User: My target is an acylphosphatase from Vibrio, and my binder is a nanobody.

Target sequence: MMPKGMKFKICGKVQGVGFRYHTAYFALSIGLTGYAKNLVEGDVEVVAFGTDTQLVQMAEFLVKGPRGSRVDGVVKEEIVDTAKRYNGFNIL

Starting nanobody: QVQLQESGGGLVMTGGSLRLSCAVSGRTFSTLNMAWFRQAPGKEREFVSGMNSDGSISYSADSVKDRFTISRDKTKNTVYLQMNSLKPEDTAVYYCAAVRDGGLIFTRRPESYDYWGQGTQVTVSS

Structure prediction before any mutation:
């Protein structure tokens, strides 16, 4: 049985404000693996693998947004095929 | 077709409480992200609180987060806004809004919502 994967796209004031750092810190604290990545258009992409409970916790964190950011929207998509695995939670 | 109908508005004293209801018609309630917005005279419509379609994620604007709580009752196809510790600045027309899930779990932008109720007036007096 493999962990469930989820891809989130976050829009708002989310680049250049420590968003990826705080997201990675939170993810590690609750046991998620994956990454947080700045996208060219100004959004952040977060890929996370874990239990359903952990993924809900991540979604709640992203909707609230860490201090210094302003989150205007969050979209999620379940990752169906996970050939790639992650150790820890990276900033890309 | 989704139709939304708000109720529960009225006149209340500062410090009081009200519960707004938003009845959702049709069989699609479980697929809708729901939100409350409000509009005071002369101001733009602003986000108050929202909840994703399965109820697992909710969020309220900073100005109301300690006082207002959004909830939903799937058996009644209804979304609620519990408003406590009301202040005169909470006076506004409150609108219920909806948009189909489609992978979206949160948006505070009014233009993201496809369906709107007619609004219910809340007036908080000194």
């Amino acid at each position: 049985m493999m962990p469930k994967g989820m891809k989130f796209k976050i829009c708002g004031k989310v680049q250049g404000v420590g968003f990826r750092y705080h997201t990675a810190y939170f993810a590690l604290s609750i046991g998620l693996t994956g990454y947080a990545k700045n996208l060219v258009e100004g959004d952040v992409e977060v890929v996370a693998f874990g239990t359903d409970t952990q993924l809900v916790q991540m979604a709640e964190f992203l909707v609230k947004g860490p201090r210094g950011s302003r989150v205007d929207g969050v979209v999620k998509e379940e990752i169906v095929d996970t050939a790639k695995r992650y150790n820890g939670f990276n900033i890309l | 077709q989704v139709q939304l109908q708000e109720s529960g508005g009225g006149l209340v004293m500062t410090g009081g409480s009200l519960r707004l209801s938003c009845a959702v018609s049709g069989r699609t309630f479980s697929t809708l992200n729901m939100a409350w917005f409000r509009q005071a005279p002369g101001k733009e419509r602003e986000f108050v609180s929202g909840m994703n379609s399965d109820g697992s994620i909710s969020y309220s604007a900073d100005s109301v987060k300690d006082r207002f709580t959004i909830s939903r009752d799937k058996t009644k196809n209804t979304v609620y806004l519990q408003m406590n510790s009301l202040k005169p600045e909470d006076t506004a027309v409150y609108y219920c809004a909806a948009v189909r899930d489609g992978g979206l779990i949160f948006t505070r932008r009014p233009e993201s919502y496809d369906y709107w109720g007619q609004g219910t007036q809340v007036t908080v007096s000194s």

Where do they meet?

Model: The site spans a target helix, including Ala59, Glu60, Val63 and Lys64, and a neighbouring strand from Val71 to Lys76. The nanobody's CDR2 loop faces the helix, while CDR3 pairs with the strand through backbone hydrogen bonds. Numbering runs sequentially along each chain, without an antibody scheme. All structures and binding effects here are computed rather than measured.

User: I'm planning to introduce Arg108Phe into the nanobody. What happens to binding?

Model: Predicted binding decreases sharply. In CDR3, Arg108 hydrogen-bonds to the backbone of target Val71, lies against Asp72 and pairs backbones with it. The variant has no reliable docked position. Phenylalanine's ring lacks hydrogen-bonding groups and probably suits this polar spot poorly.

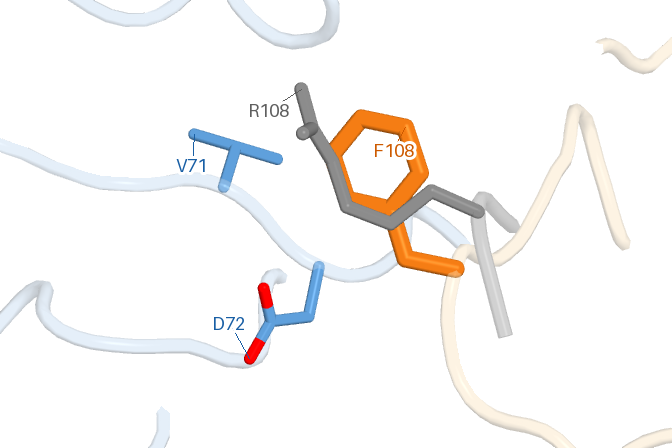
Arg108Phe near target Val71 and Asp72, with the old side chain gray, the new one orange and target residues blue. Each close-up shows one of several predicted models, with close polar atoms joined by dashes; the discussion ignores those that don't recur across predictions.

User: Does the Ile105Trp/Thr107His/Arg108Ser variant enhance binding?

Model: No, it is predicted to reduce binding greatly. Within CDR3, Ile105 rests against target Val74 and Lys76, Thr107 grazes Asp72 and Gly73, and Arg108 engages Val71 and Asp72. After the edits, the nanobody cannot be placed with confidence. Tryptophan may be too bulky, but these edits cannot be judged separately.

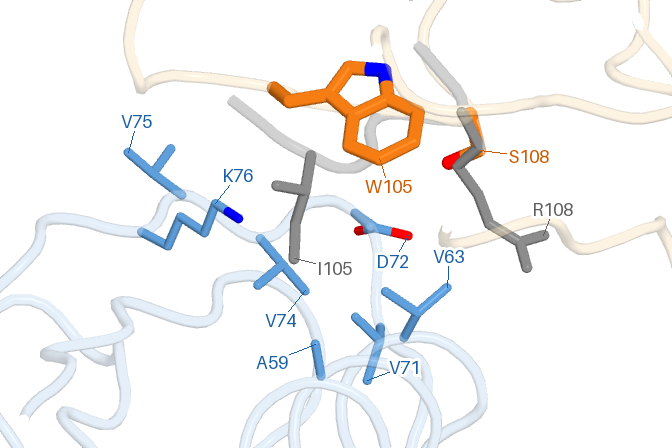
Ile105Trp and Arg108Ser overlaid on the parent's pose, near target Val71, Asp72, Val74 and Lys76.

User: Tell me whether Phe106Ile/Arg109Lys affects binding.

Model: It seems to: modelled binding weakens greatly. CDR3's Phe106 spreads across target Val63 and the strand from Val71 to Val74, while Arg109 forms a salt bridge with Asp72. No dependable complex emerges for the variant. Lysine keeps the charge, so losing the broad ring is a plausible cause, though it isn't isolated.

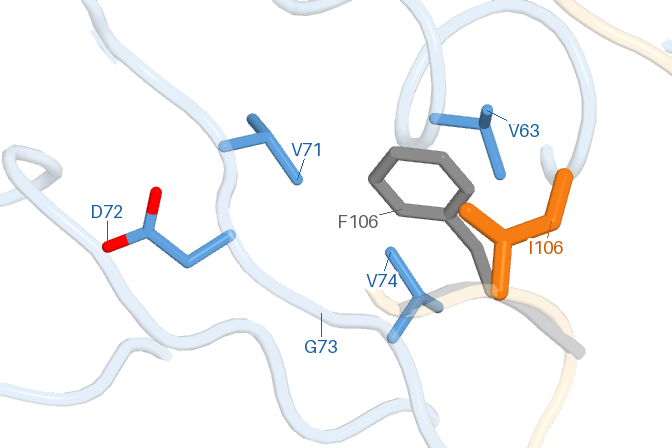
Phe106Ile beside target Val63 and Val71 through Val74.

User: After Leu104Tyr/Ile105Tyr, how well does this nanobody bind?

Model: Probably less well than before. In CDR3, Tyr104 leans on target Val75, which leucine only brushes, and Tyr105 adds contact with Ala59 and Val63. However, the backbone hydrogen bond from binder Gly103 to target Lys76 disappears. The larger rings may gain contact at the expense of strand pairing.

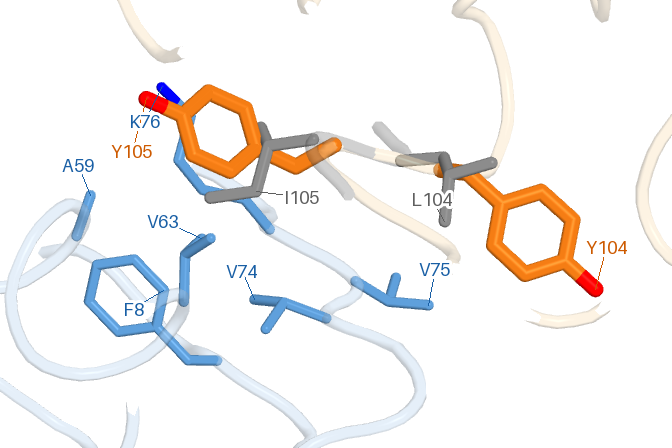
Leu104Tyr and Ile105Tyr near target Ala59, Val63 and Val74 through Lys76.

User: Can you tell me how binding shifts, if at all, with Tyr59Gln/Arg108Asn/Glu111Arg?

Model: The prediction shifts strongly upward, and this candidate becomes the parent sequence. In CDR2, Tyr59 lies against target Val63 and Lys64; glutamine gives up the Lys64 contact but hydrogen-bonds to Val63's backbone. Asn108 keeps the backbone pairing with Asp72 and trades arginine's bond to Val71 for another to Asp72. CDR3 position 111 makes no lasting contact either way. Well-placed amides may explain the gain, but the edits share the credit.

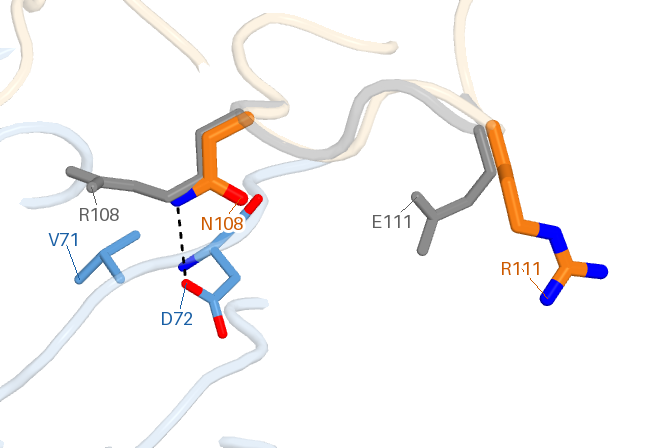
Arg108Asn and Glu111Arg, with target Val71 and Asp72.

User: Does Ser56Lys/Phe106Tyr reduce binding?

Model: No, it is predicted to increase it, so both edits join the parent sequence. CDR2's Ser56 skims target Val56 and Glu60, and lysine skims only Glu60, without a salt bridge. Tyr106 keeps the ring against Val63 and Asp72 and the backbone bond with Val74, and also reaches Val71. Fuller packing or lysine's charge near Glu60 could contribute.

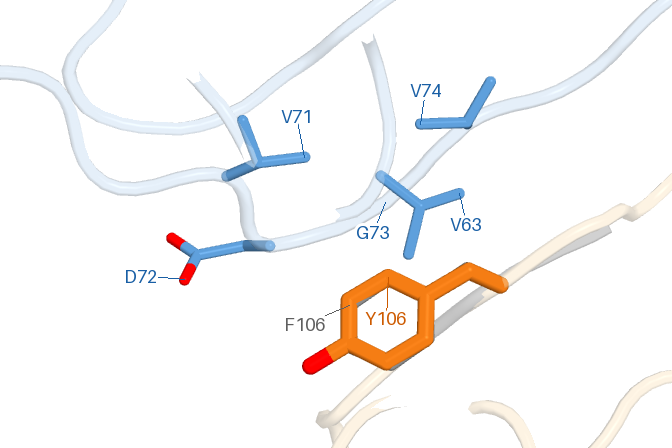
Phe106Tyr beside target Val63 and Val71 through Val74.

User: I'm planning to try Leu104Val/Thr107Lys. What happens to binding?

Model: Computed binding decreases steeply. Both original CDR3 residues touch the target strand only lightly. Val104 loses the slight contact with Val75, which Lys107 now rests against, while binder Gln59 loses its hydrogen bond to target Val63. Changes in CDR3 may thus disturb how CDR2 sits.

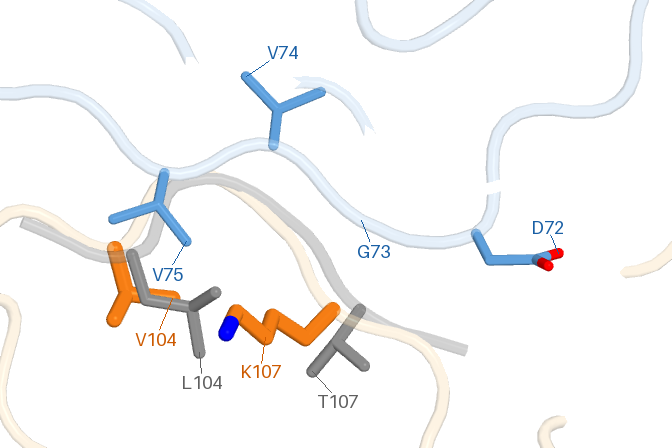
Leu104Val and Thr107Lys along target Asp72 through Val75.

User: Does the Val99Tyr variant enhance binding?

Model: Yes, it is predicted to, and Tyr99 enters the parent sequence. Neither residue at this CDR3 position holds a contact with the target. Elsewhere, binder Tyr106 gains contact with target Gly73, while Ile57 leaves Glu60, Ile105 leaves Phe8 and Arg109 loses its salt bridge to Asp72. These changes don't readily explain the gain; tyrosine may help shape the loop.

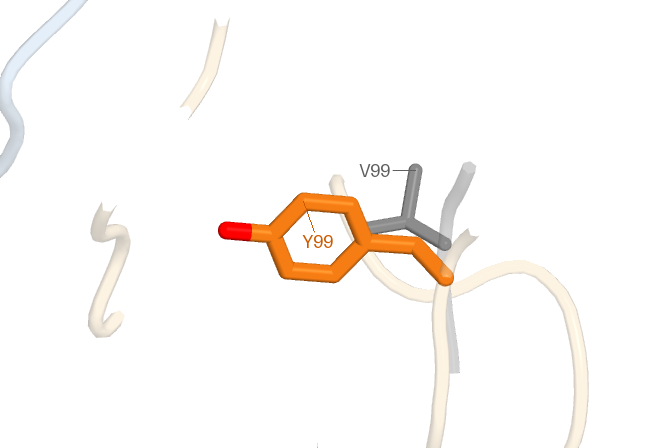
Val99Tyr, with no target residue close enough to be drawn.

User: Tell me whether Gly103Arg/Tyr106Ile/Thr107Asn affects binding.

Model: It seems to: predicted binding weakens drastically. In the parent's CDR3, Gly103 pairs with target Lys76, Tyr106 covers Val63 and Val71 through Gly73, and Thr107 is peripheral. The variant finds no trustworthy placement. Ring loss is again a suspect, as is arginine's positive charge near Lys76.

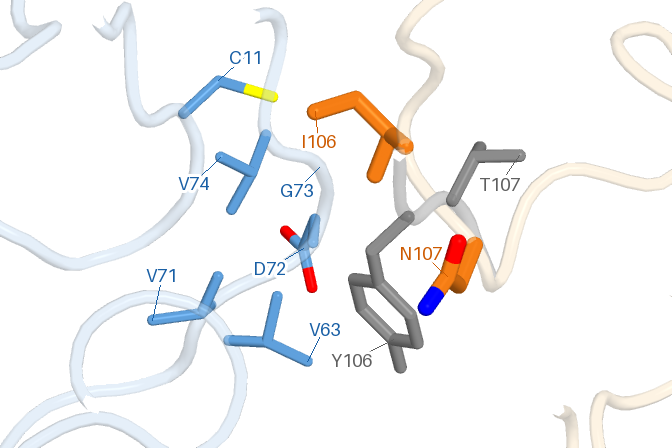
Tyr106Ile and Thr107Asn overlaid on the parent's pose, near target Val63 and Val71 through Val74.

User: After Ile105Leu/Tyr106Phe/Asn108Asp, how well does it bind?

Model: Probably far less well than before. Leu105 exchanges contact with target Lys76 for Ala59, and Phe106 keeps tyrosine's contacts. Asp108 retains the backbone pairing but loses asparagine's additional hydrogen bond, placing a negative charge beside target Asp72. Repulsion is a likely contributor, although the other edits may matter too.

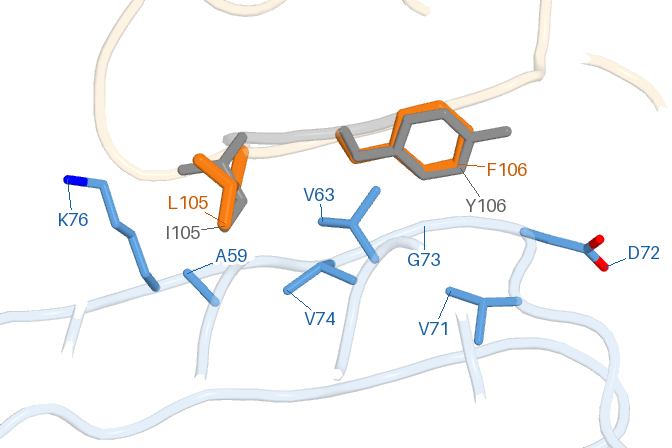
Ile105Leu and Tyr106Phe near target Ala59, Val63, Val74 and Lys76.

User: How does binding shift, if at all, with Ile105Phe/Tyr106Arg?

Model: It shifts far downward in the prediction. Ile105 and Tyr106 both contact target Val63 and bond to Val74's backbone, whereas the variant's docking is too uncertain to describe. A charged arginine probably fits poorly among these valines, though phenylalanine may share the blame.

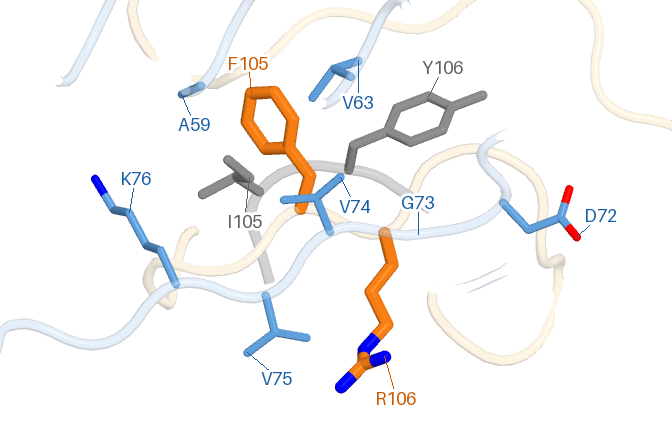
Ile105Phe and Tyr106Arg overlaid on the parent's pose, near target Val63 and Asp72 through Lys76.

User: Does Ile105Phe alone reduce binding?

Model: Yes, it is predicted to reduce it greatly. Phe105 keeps isoleucine's contacts with target Val63, Val74 and Lys76 and adds Ala59; binder Arg109 even regains its salt bridge to Asp72. The contacts don't explain the loss. Isoleucine's compact, beta-branched shape, which favors strands, may matter more than extra surface.

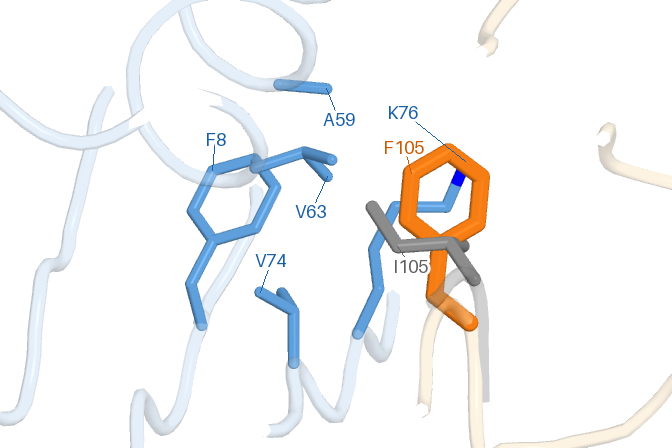
Ile105Phe among target Phe8, Ala59, Val63, Val74 and Lys76.

User: I'm planning to introduce Gly102Tyr/Gly103Ser. What happens to binding?

Model: Predicted binding stays about level, so the parent sequence stands. In CDR3, Tyr102 lies against target Lys76, which glycine hardly reaches. Ser103 preserves the backbone pairing with Lys76 and adds a side-chain hydrogen bond to that backbone. This end of the loop apparently tolerates these additions without benefiting.

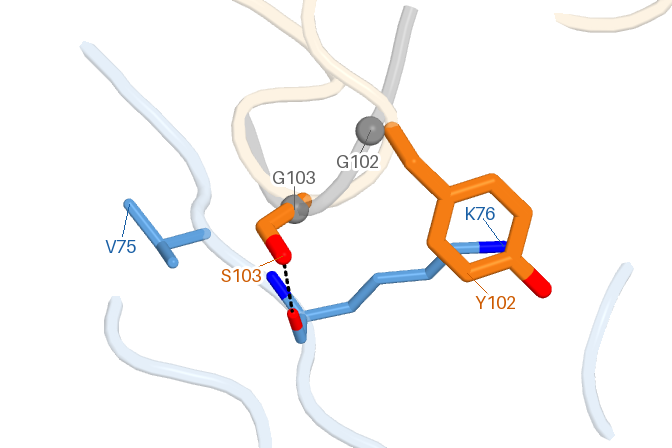
Gly102Tyr and Gly103Ser beside target Val75 and Lys76.

User: Does the Asn108Pro variant enhance binding?

Model: No, modelled binding falls a long way. Proline still touches target Asp72, but asparagine's backbone and side-chain hydrogen bonds vanish, and binder Tyr106 loses contact with Asp72 and Gly73. Proline has no backbone NH to donate, which probably unfastens this end of the strand pairing.

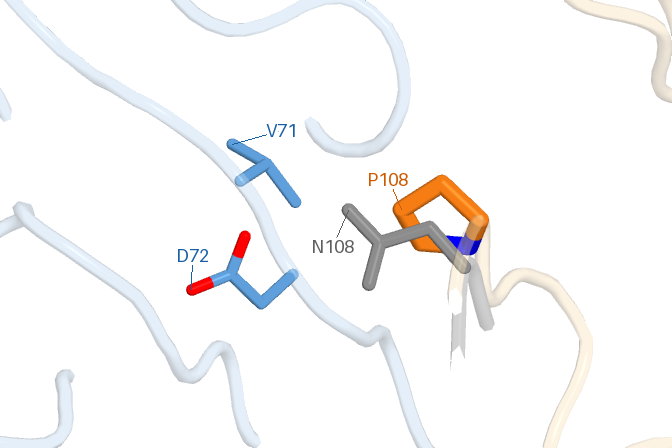
Asn108Pro beside target Val71 and Asp72.

User: Tell me whether Tyr106Ser affects binding.

Model: It seems to: computed binding weakens severely. Serine keeps the Val63 contact and the backbone bond with Val74, but no longer covers target Val71, Asp72 or Gly73. Binder Gln59 gains a hydrogen bond to Val71's backbone, apparently too little to compensate. This single edit suggests that the ring's coverage matters.

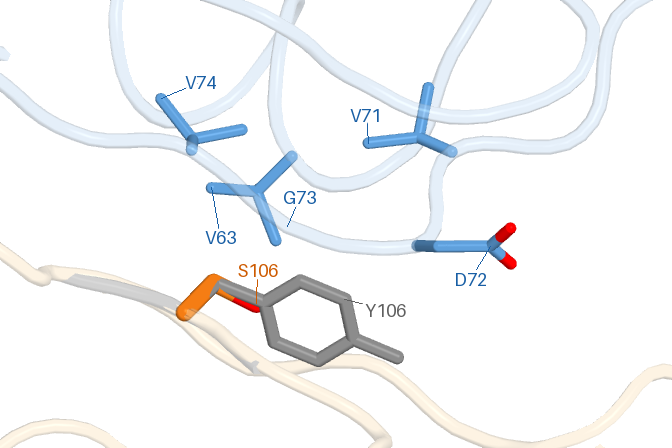
Tyr106Ser beside target Val63 and Val71 through Val74.

User: After Ser58Thr, how well does it bind?

Model: Probably much less well than before. In the parent's CDR2, Ser58 makes a backbone hydrogen bond to target Lys64; with threonine, no credible binding arrangement appears. The extra methyl group might crowd or reshape the loop, but the contacts leave the cause open.

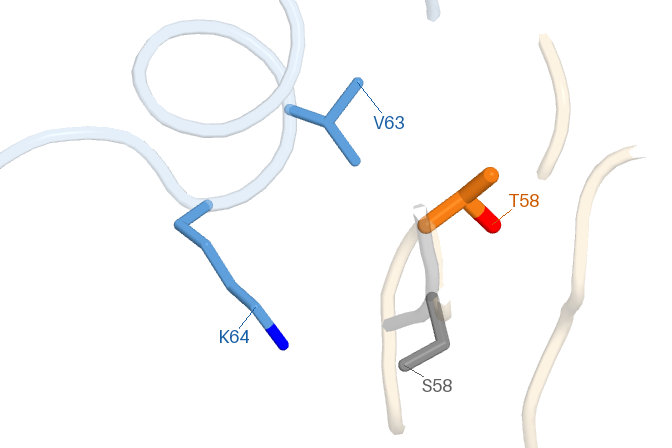
Ser58Thr overlaid on the parent's pose, near target Val63 and Lys64.

User: Which design is best overall?

Model: The one carrying Ser56Lys/Tyr59Gln/Val99Tyr/Phe106Tyr/Arg108Asn/Glu111Arg. It is predicted to bind far better than the starting nanobody, with a confidently modelled interface.

Its sequence: QVQLQESGGGLVMTGGSLRLSCAVSGRTFSTLNMAWFRQAPGKEREFVSGMNSDGKISQSADSVKDRFTISRDKTKNTVYLQMNSLKPEDTAVYYCAAYRDGGLIYTNRPRSYDYWGQGTQVTVSS

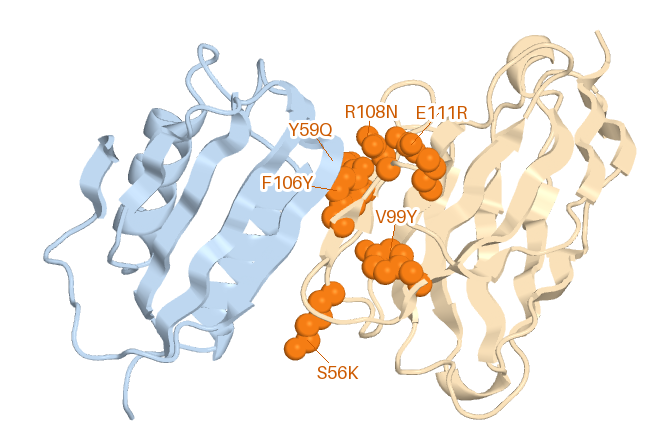
The whole final complex, with the target pale blue, the binder pale orange and side chains that differ from the start as orange spheres.

User: What does this target want from a binder?

Model: The predictions favor a CDR3 that pairs with the target strand: binder Gly103 with Lys76, Ile105 and Tyr106 with Val74, and Asn108 with Asp72. They favor isoleucine at 105, an aromatic ring at 106 covering target Val63 and Val71 through Gly73, and a neutral hydrogen-bonding amide at 108. Against the helix, they favor hydrophobic Ile57 on target Ala59 and Val63, small Ser58 bonding to Lys64, and polar Gln59 bonding to Val63's backbone. Tyr99 appears to help indirectly.

Single edits argue against phenylalanine at binder position 105, serine at 106, phenylalanine or proline at 108, and threonine at 58. Combined edits cast less certain doubt on other rings at 105, isoleucine or arginine at 106, and negative charge beside target Asp72. Overall, the predictions favor intact strand pairing and well-fitted side chains over simply adding contact.